# Substitutions in a minibinder against a DUF1269 protein

The target is a DUF1269 domain-containing family protein from Chloroflexota.

Target sequence: MTYGPIDMVVLEFENIKLTGEILPALLDLAEKKIVKVMDLVVIQKYEDGEHEALEMEQLDEDLIAVFDPLDIEISGIVQVEDIEHIAEAMEDNTTVAVLLFENLWAVQFKEAVLKADGRLLHQERIPHEVIEETLEIFAREEGA

Starting binder sequence: QKYFKAEDFLSMHEMIFEFKDGNALAIGMAINKNGEAVAVIEPYKSKEVSSPEDYRRVTNRLILKIL

Predicted starting complex, target first:
């Protein structure tokens, strides 16, 4: 079976606007089979700098309501080392959700290319800030 | 190590395929500002793209097509 590209998204829960807008968009993509949510880890960083990966049962009701429709199977793909790196970057007294998802849209396309005796030469995620920088450069060139 | 923040959800995924006949295909997939999935392609000849600068031009053409 061919896998699509896998992405990791880290969501801070203090930012209601991001969770109130981004998570519903992710739910829509999952329902349309454009992505598949592979794993969810919630990390709490306490006032003293210690961190903990929370079980689903430890989450408050508002957070559970956001994540329940995603129908996530907790698979443990996110490793302890990843959790430690994320926690190191977190501010004390914060909570984040770490979502791992597969880009299913790419699977059928890759399969079609392989059937045509094509081969994958390169695969890369182009960050949003690179996209915006590229657009700004071309806008200046056209506006000259 | 980079972490994929919520704002990075608007990133583009690029895949480049090569065929035995000397053709190549770059494909980009992104979620636009309206939350819609957009896929774009840029076909090219493998002979014409060999340097990092050549590949960057292919990527830039994909980016321009997504919008």
């Amino acid at each position: 079976m061919t896998y699509g590209p896998i992405d990791m998204v880290v969501l801070e829960f203090e930012n209601i606007k991001l969770t109130g807008e981004i998570l519903p968009a992710l739910l829509d993509l999952a329902e349309k089979k454009i992505v598949k949510v592979m794993d969810l880890v919630v990390i709490q960083k306490y006032e003293d700098g210690e961190h903990e990966a929370l079980e689903m049962e430890q989450l408050d009701e508002d957070l559970i309501a956001v994540f329940d429709p995603l129908d996530i199977e907790i698979s443990g793909i996110v490793q302890v080392e990843d959790i430690e790196h994320i926690a190191e970057a977190m501010e004390d007294n914060t909570t984040v959700a770490v979502l791992l998802f597969e880009n299913l849209w790419a699977v059928q396309f890759k399969e079609a290319v392989l059937k045509a005796d094509g081969r994958l030469l390169h695969q890369e995620r182009i960050p949003h800030e690179v996209i915006e920088e590229t657009l700004e450069i071309f806008a200046r060139e056209e506006g000259a | 190590q980079k972490y994929f923040k919520a704002e990075d959800f608007l990133s583009m995924h690029e895949m480049i395929f090569e065929f035995k006949d000397g053709n190549a295909l770059a494909i980009g997939m992104a979620i636009n500002k309206n939350g819609e999935a957009v896929a774009v392609i840029e076909p090219y000849k493998s002979k014409e793209v060999s340097s990092p600068e050549d590949y960057r031009r292919v990527t830039n053409r994909l980016i321009l097509k997504i919008l």

All structures and binding outcomes here are computed predictions, and none comes from a laboratory measurement.

Step 1. The binder's Met12, in its first strand, makes a backbone hydrogen bond with target Ile126 and also rests against that residue. What happens with glutamine in place of Met12? Result: The variant ranks worse and is dropped. It has no reliable pose from which to read new contacts. A polar amide is probably a poor partner for the hydrophobic isoleucine.

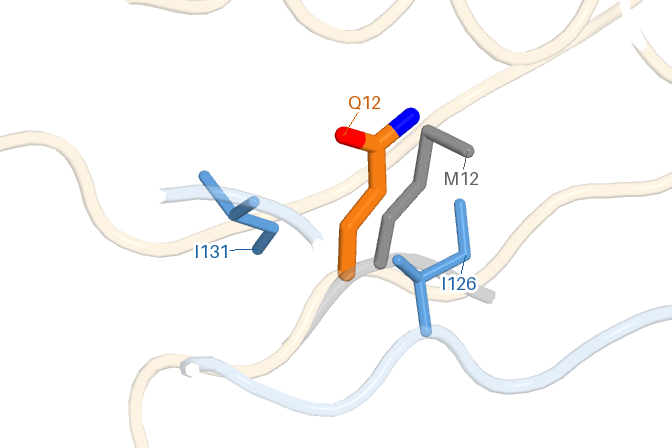
Glutamine in place of binder Met12 near target Ile126 and Ile131, with the old side chain gray, the new one orange and target residues blue. These views use one predicted model apiece and draw its polar contacts as dashes; a bond that most other predictions lack is treated as absent in the text.

Step 2. On the same binder strand, Met15 lies among target Trp105, Ala106, Lys110, Leu120 and Gln123. How does histidine in place of Met15 fare? Result: It is predicted to destabilize the complex greatly, so the parent sequence stays. The variant cannot be placed on the target with confidence. A rigid, polar ring may be unable to fill a largely nonpolar site as flexible methionine does.

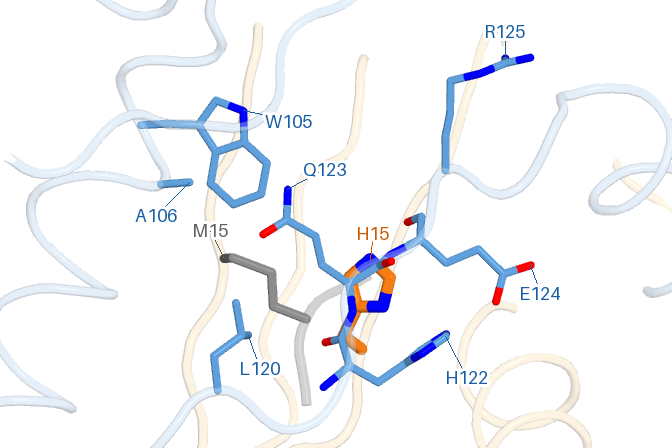
Histidine in place of binder Met15, overlaid on the parent pose, among target Trp105, Ala106, Leu120 and Gln123.

Step 3. Binder Ile16, also in the first strand, touches target Leu121 and His122 and pairs with their backbone. What does valine in place of Ile16 do? Result: The ranking is about the same, and isoleucine is kept. Valine preserves these contacts, while binder Phe9, His13 and Phe17 pick up target Val9, Pro5 and Arg119, respectively. Isoleucine's extra carbon appears to matter little.

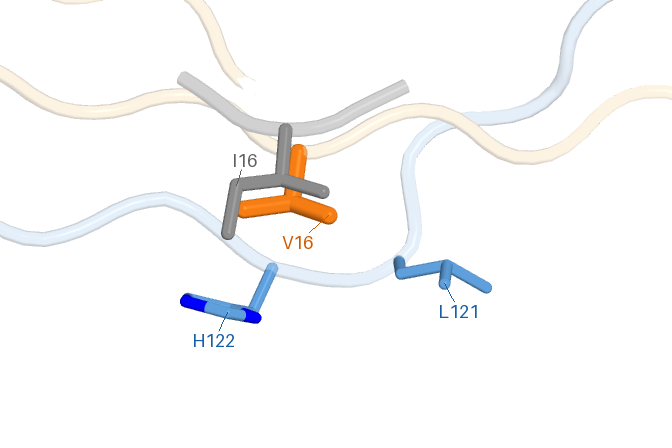
Valine in place of binder Ile16, beside target Leu121 and His122.

Step 4. His13, in the binder's first strand, hydrogen bonds to target Asp7 and sits against target Asn103, Trp105 and Arg125. What is the effect of asparagine in place of His13? Result: The predicted effect is negative, and histidine stays. The pose is too uncertain to assign contacts. Asparagine can form hydrogen bonds too, but it plausibly lacks the reach and flat surface of the ring.

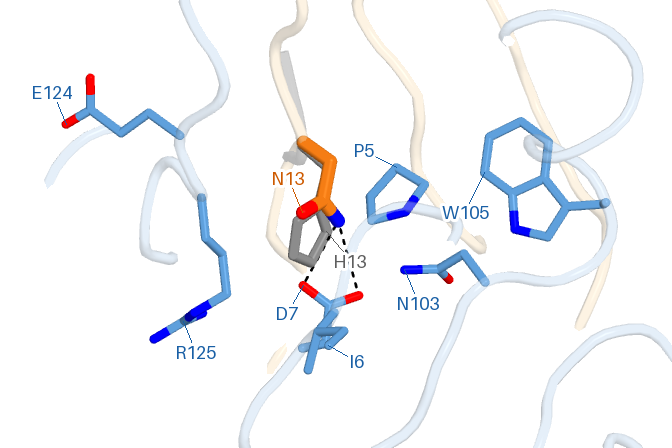
Asparagine in place of binder His13, near target Asp7, Asn103, Trp105 and Arg125.

Step 5. Binder Met12 lies against target Ile126 in the paired strands. How does tyrosine in place of Met12 compare? Result: The variant is predicted to bind worse and is set aside, with no dependable pose to inspect. Since glutamine also ranks worse, the site may prefer a side chain that is both nonpolar and slender.

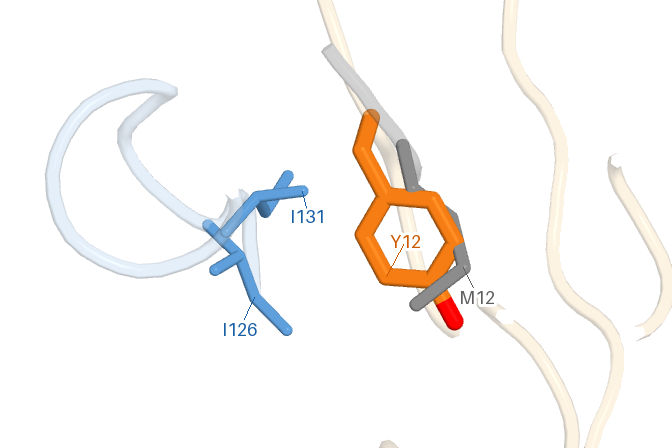
Tyrosine in place of binder Met12, near target Ile126 and Ile131.

Step 6. Gly35, in the binder's third strand, only grazes target Leu29. What follows from tyrosine in place of Gly35? Result: The modelled interaction gets stronger, and this variant becomes the parent sequence. Tyrosine hydrogen bonds to target Glu21 and lies against Glu21, Ile22 and Ala25. Binder Tyr55 gains contact with target His122, although binder Ser11 loses its hydrogen bond to the backbone of target His128 and binder Ala37 leaves target Ile34. The likely benefit is that a side chain now covers a target helix that glycine hardly reaches.

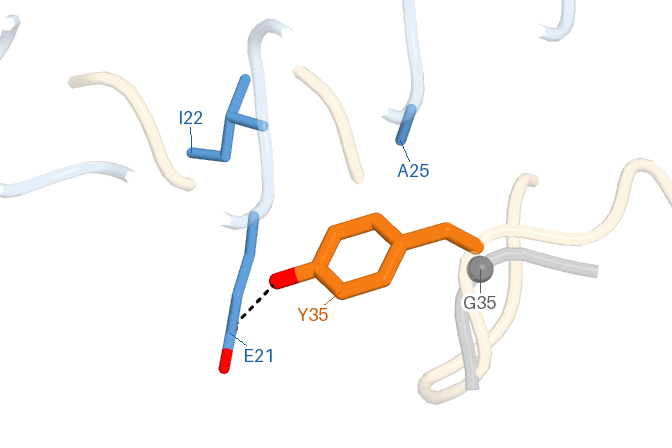
Tyrosine in place of binder Gly35, beside target Glu21, Ile22 and Ala25.

Step 7. The binder's loop residue Phe9 contacts target Val9, Leu26, Leu29 and Phe101. What happens with isoleucine in place of Phe9? Result: The substitution is predicted to stabilize the complex and is carried forward. The pose shifts, leaving isoleucine only brushing target Ile131. Binder Leu10, Ser11 and Met12 now meet target Val9, Asp7 and Ile131, respectively, while binder Ser11 parts from target Arg125 and binder Ile63 from target Leu135. Isoleucine's own contacts do not explain the gain, which may come from how its neighbours settle.

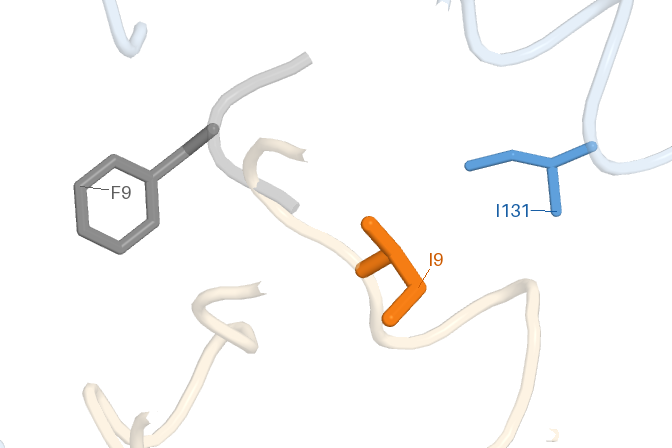
Isoleucine in place of binder Phe9 near target Ile131, with the earlier binder overlaid on the new pose.

Step 8. Met29, in the binder's second strand, leans on target Trp105. How does tyrosine in place of Met29 rank? Result: It ranks far worse and is not kept. Tyrosine still touches the tryptophan, and binder Leu10 gains a backbone hydrogen bond to target Arg125, but binder His13 loses its packing against target Asp7 and Trp105. The bulky ring may disturb the fit of that histidine.

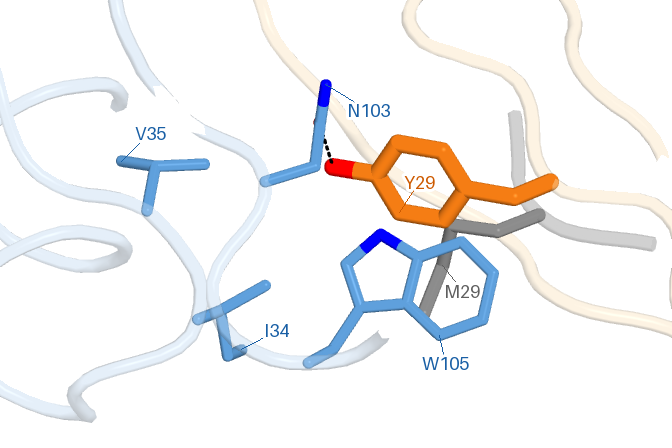
Tyrosine in place of binder Met29, near target Ile34, Val35, Asn103 and Trp105.

Step 9. Glu14, in the binder's first strand, pairs with the backbone of target Glu124, bringing like charges close. It also hydrogen bonds to target His122 and touches target Ile126. What does asparagine in place of Glu14 do? Result: Predicted binding is essentially unchanged, so glutamate stays. Asparagine keeps the backbone pairing and the Ile126 contact but loses the bond to His122, while binder Arg56 forms a salt bridge with target Glu124. The more favorable charges may offset the lost bond.

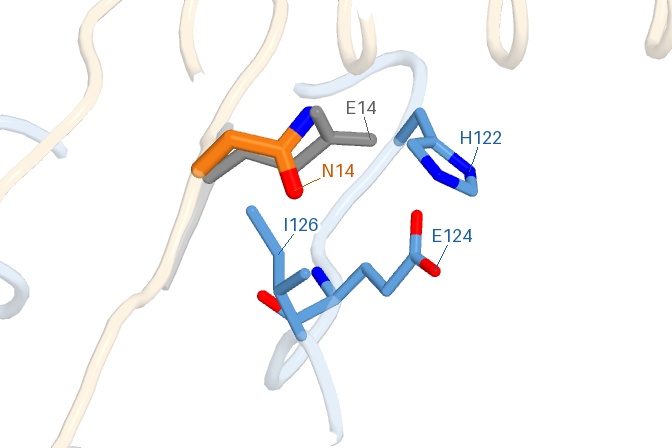
Asparagine in place of binder Glu14, beside target His122, Glu124 and Ile126.

Step 10. With binder Glu14 still engaging target His122, Glu124 and Ile126, what does serine in place of Glu14 do? Result: The modelled interaction gets much weaker, and the parent sequence stands. Serine keeps only the backbone pairing. Binder His13 and Met15 lose target Trp105, and Met15 also loses target Ala106, while binder Met29 gains target Pro5 and Ala106 and binder Ala39 gains Trp105. Because asparagine is tolerated, the position probably needs enough side chain to reach target Ile126 more than it needs a charge.

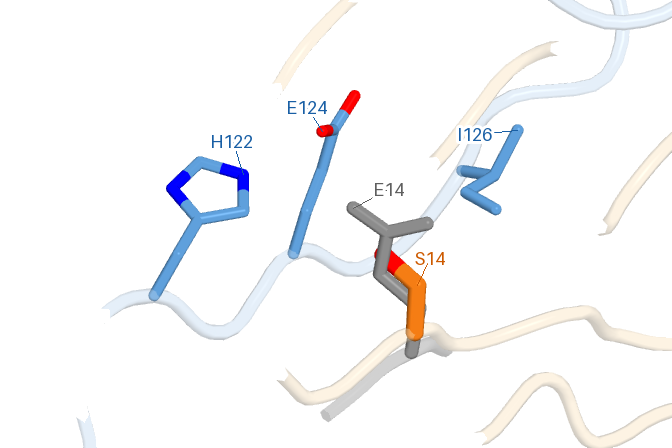
Serine in place of binder Glu14, beside target His122, Glu124 and Ile126.

Step 11. Binder Met29 offers an unbranched chain to target Trp105. What is the effect of isoleucine in place of Met29? Result: The variant is predicted to bind worse, so methionine remains. Isoleucine reaches the tryptophan, but binder Ser11 and His13 no longer nestle against target Asp7, and binder Ile31 loses target Leu29. Together with the tyrosine result, this suggests that methionine's flexibility helps nearby residues seat themselves.

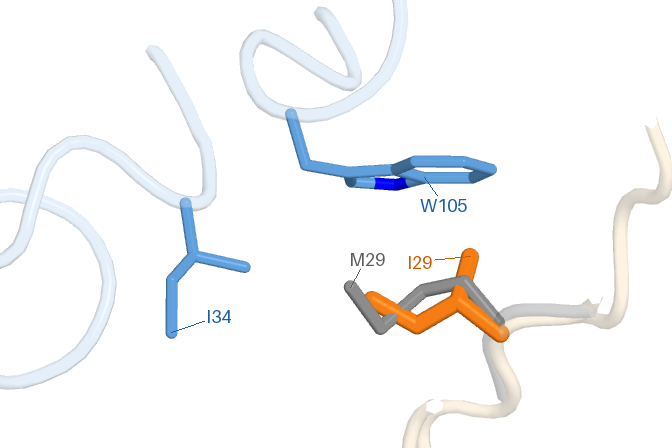
Isoleucine in place of binder Met29, near target Ile34 and Trp105.

Step 12. Binder Ile16 has both backbone bonds and packing with target Leu121 and His122. How does lysine in place of Ile16 fare? Result: The predicted effect is neutral, and the substitution is not adopted. Lysine retains the backbone bonds but lies against His122 alone. Binder Glu14 loses its bond to that histidine, binder Ser11 and Lys20 lose packing with target Asp7 and Asp117, and binder Leu67 gains target Ile131. As with valine, the backbone seems to matter more than the side chain.

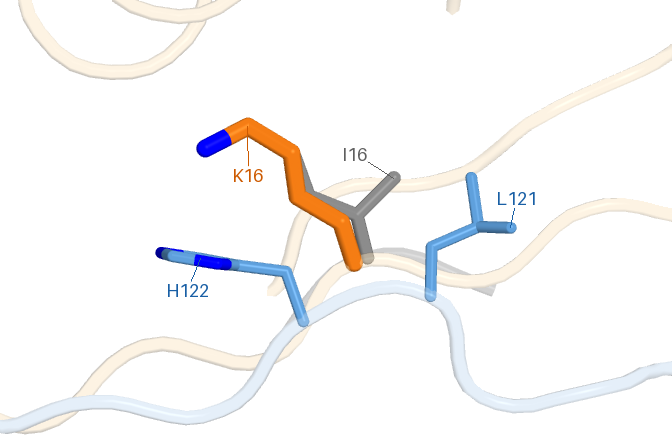
Lysine in place of binder Ile16, beside target Leu121 and His122.

Step 13. In the current parent sequence, binder Tyr35 rests on the target helix at Ile22, Ala25 and Leu26. What happens with leucine in place of Tyr35? Result: The variant ranks far better and becomes the parent sequence. Leucine keeps target Ala25 and Leu26 and reaches Leu11 on a target strand. Binder Leu10 also meets that Leu11, and binder Ala37 regains target Ile34, while packing is lost between binder Ser11 and target Asp7 and between binder Ile31 and target Leu29. Leucine probably fits the nonpolar space between helix and strand, which glycine leaves empty, more snugly than tyrosine does.

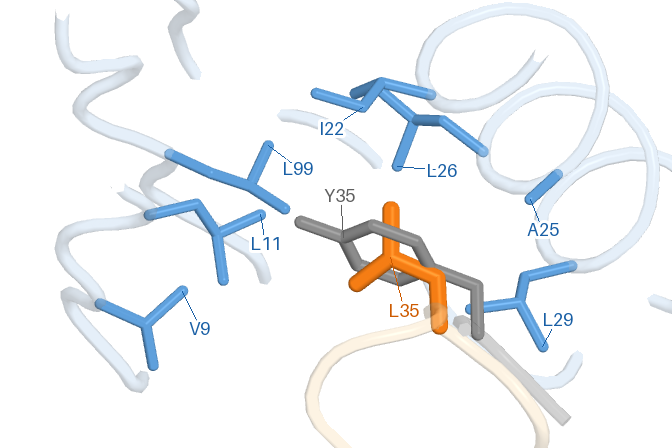
Leucine in place of binder Tyr35, among target Leu11, Ile22, Ala25, Leu26 and Leu29.

Step 14. Asn34, in a binder loop, makes only glancing contact with target Ala25. What follows from lysine in place of Asn34? Result: The ranking hardly moves, and asparagine is retained. Lysine merely skims target Ile22 and Ala25, so the position seems too peripheral for this change to count.

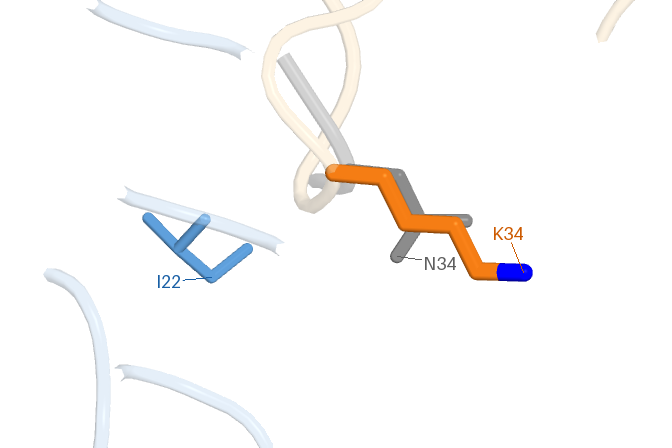
Lysine in place of binder Asn34, near target Ile22.

Step 15. Tyr55, on the binder's helix, touches target His122. How does histidine in place of Tyr55 compare? Result: The modelled interaction is about as strong as before, and tyrosine stays. Histidine meets the same target residue, suggesting that either ring can supply this contact.

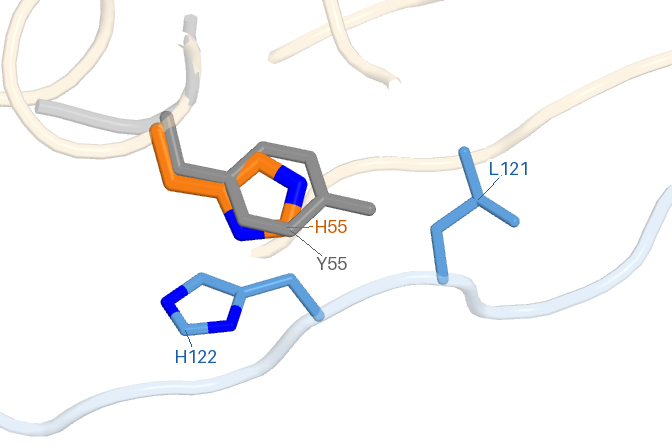
Histidine in place of binder Tyr55, near target Leu121 and His122.

Step 16. Further along the binder's helix, Leu64 lies against target Thr134 and Phe138. What does lysine in place of Leu64 do? Result: Predicted stability is much the same, leaving the parent sequence unchanged. Lysine keeps only the Phe138 contact. Its long hydrocarbon stem may stand in for leucine against the ring.

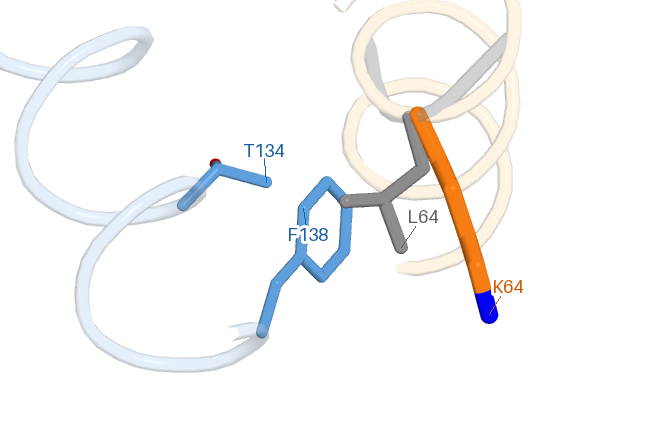
Lysine in place of binder Leu64, beside target Thr134 and Phe138.

Step 17. Leu67, at the binder's C-terminus, contacts target Ile131 and Leu135. How does methionine in place of Leu67 rank? Result: It ranks about level and is not carried forward. Methionine has the same partners. Binder Leu35 gains target Leu29 and binder Ile63 gains target Leu135, while binder Ile9 loses target Ile131. Either hydrophobic side chain appears adequate here.

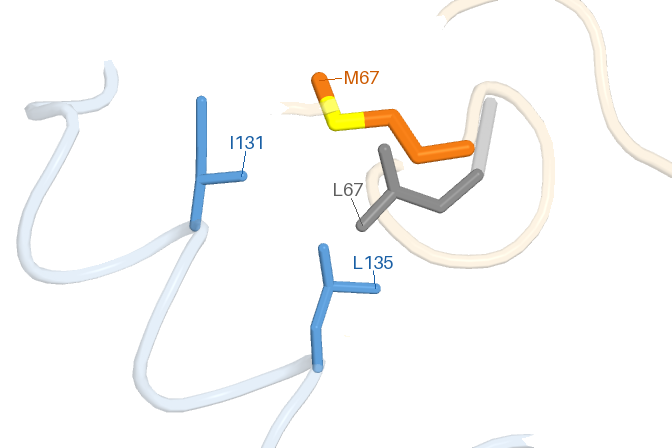
Methionine in place of binder Leu67, beside target Ile131 and Leu135.

Step 18. Ile31, in the binder's second strand, sits against target Phe101. What is the effect of histidine in place of Ile31? Result: The predicted effect is strongly negative, and isoleucine stays. Histidine still touches Phe101 and hydrogen bonds to target Asn103, but binder His13 loses its own bond to Asn103, and binder Ala37 loses target Ile34. The new bond seems only to displace an existing one, at the cost of putting a polar ring in mostly hydrophobic surroundings.

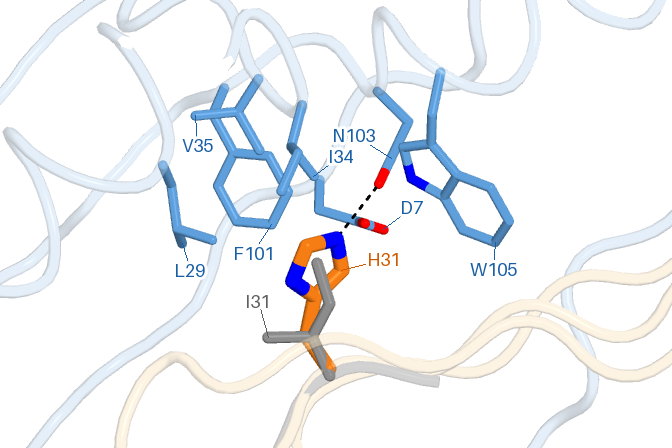
Histidine in place of binder Ile31, near target Leu29, Ile34, Phe101 and Asn103.

The best design overall is the one from step 13, with isoleucine in place of Phe9 and leucine in place of Gly35. It ranks far better than the starting binder, and its interface is predicted with confidence.

Final binder sequence: QKYFKAEDILSMHEMIFEFKDGNALAIGMAINKNLEAVAVIEPYKSKEVSSPEDYRRVTNRLILKIL

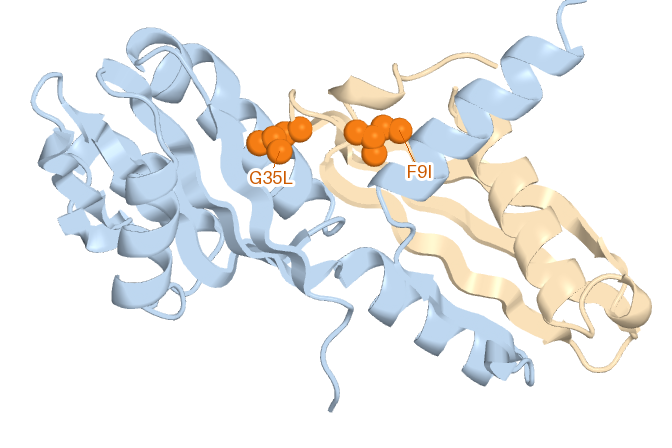
The whole final complex, with the target pale blue, the binder pale orange and the side chains that differ from the start as orange spheres.

The predictions favor a binder whose first strand, from Met12 to Glu18, pairs with the target's backbone from Arg119 to Ile126. Along this binder strand they favor flexible, nonpolar methionine at positions 12 and 15, histidine at 13 to bond with target Asp7 and Asn103, and a side chain at 14 long enough to touch target Ile126. Binder Phe17 and Phe19 cover the area around target Val113, and binder Asn60 and Ile63 meet the target helix around Thr134, although no step tests these residues.

On the binder's other strands, the predictions favor methionine at 29 against target Trp105, hydrophobic isoleucine at 31 against target Phe101, and leucine at 35 against target Leu11, Ala25 and Leu26. Isoleucine is preferred to phenylalanine at binder position 9, possibly through its effect on the pose. Binder positions 16, 34, 55, 64 and 67 tolerate the substitutions tried. The changes to avoid in the binder are polar residues at 12, 15 or 31, tyrosine at 12 or 29, branched isoleucine at 29, asparagine at 13 and a side chain as short as serine at 14.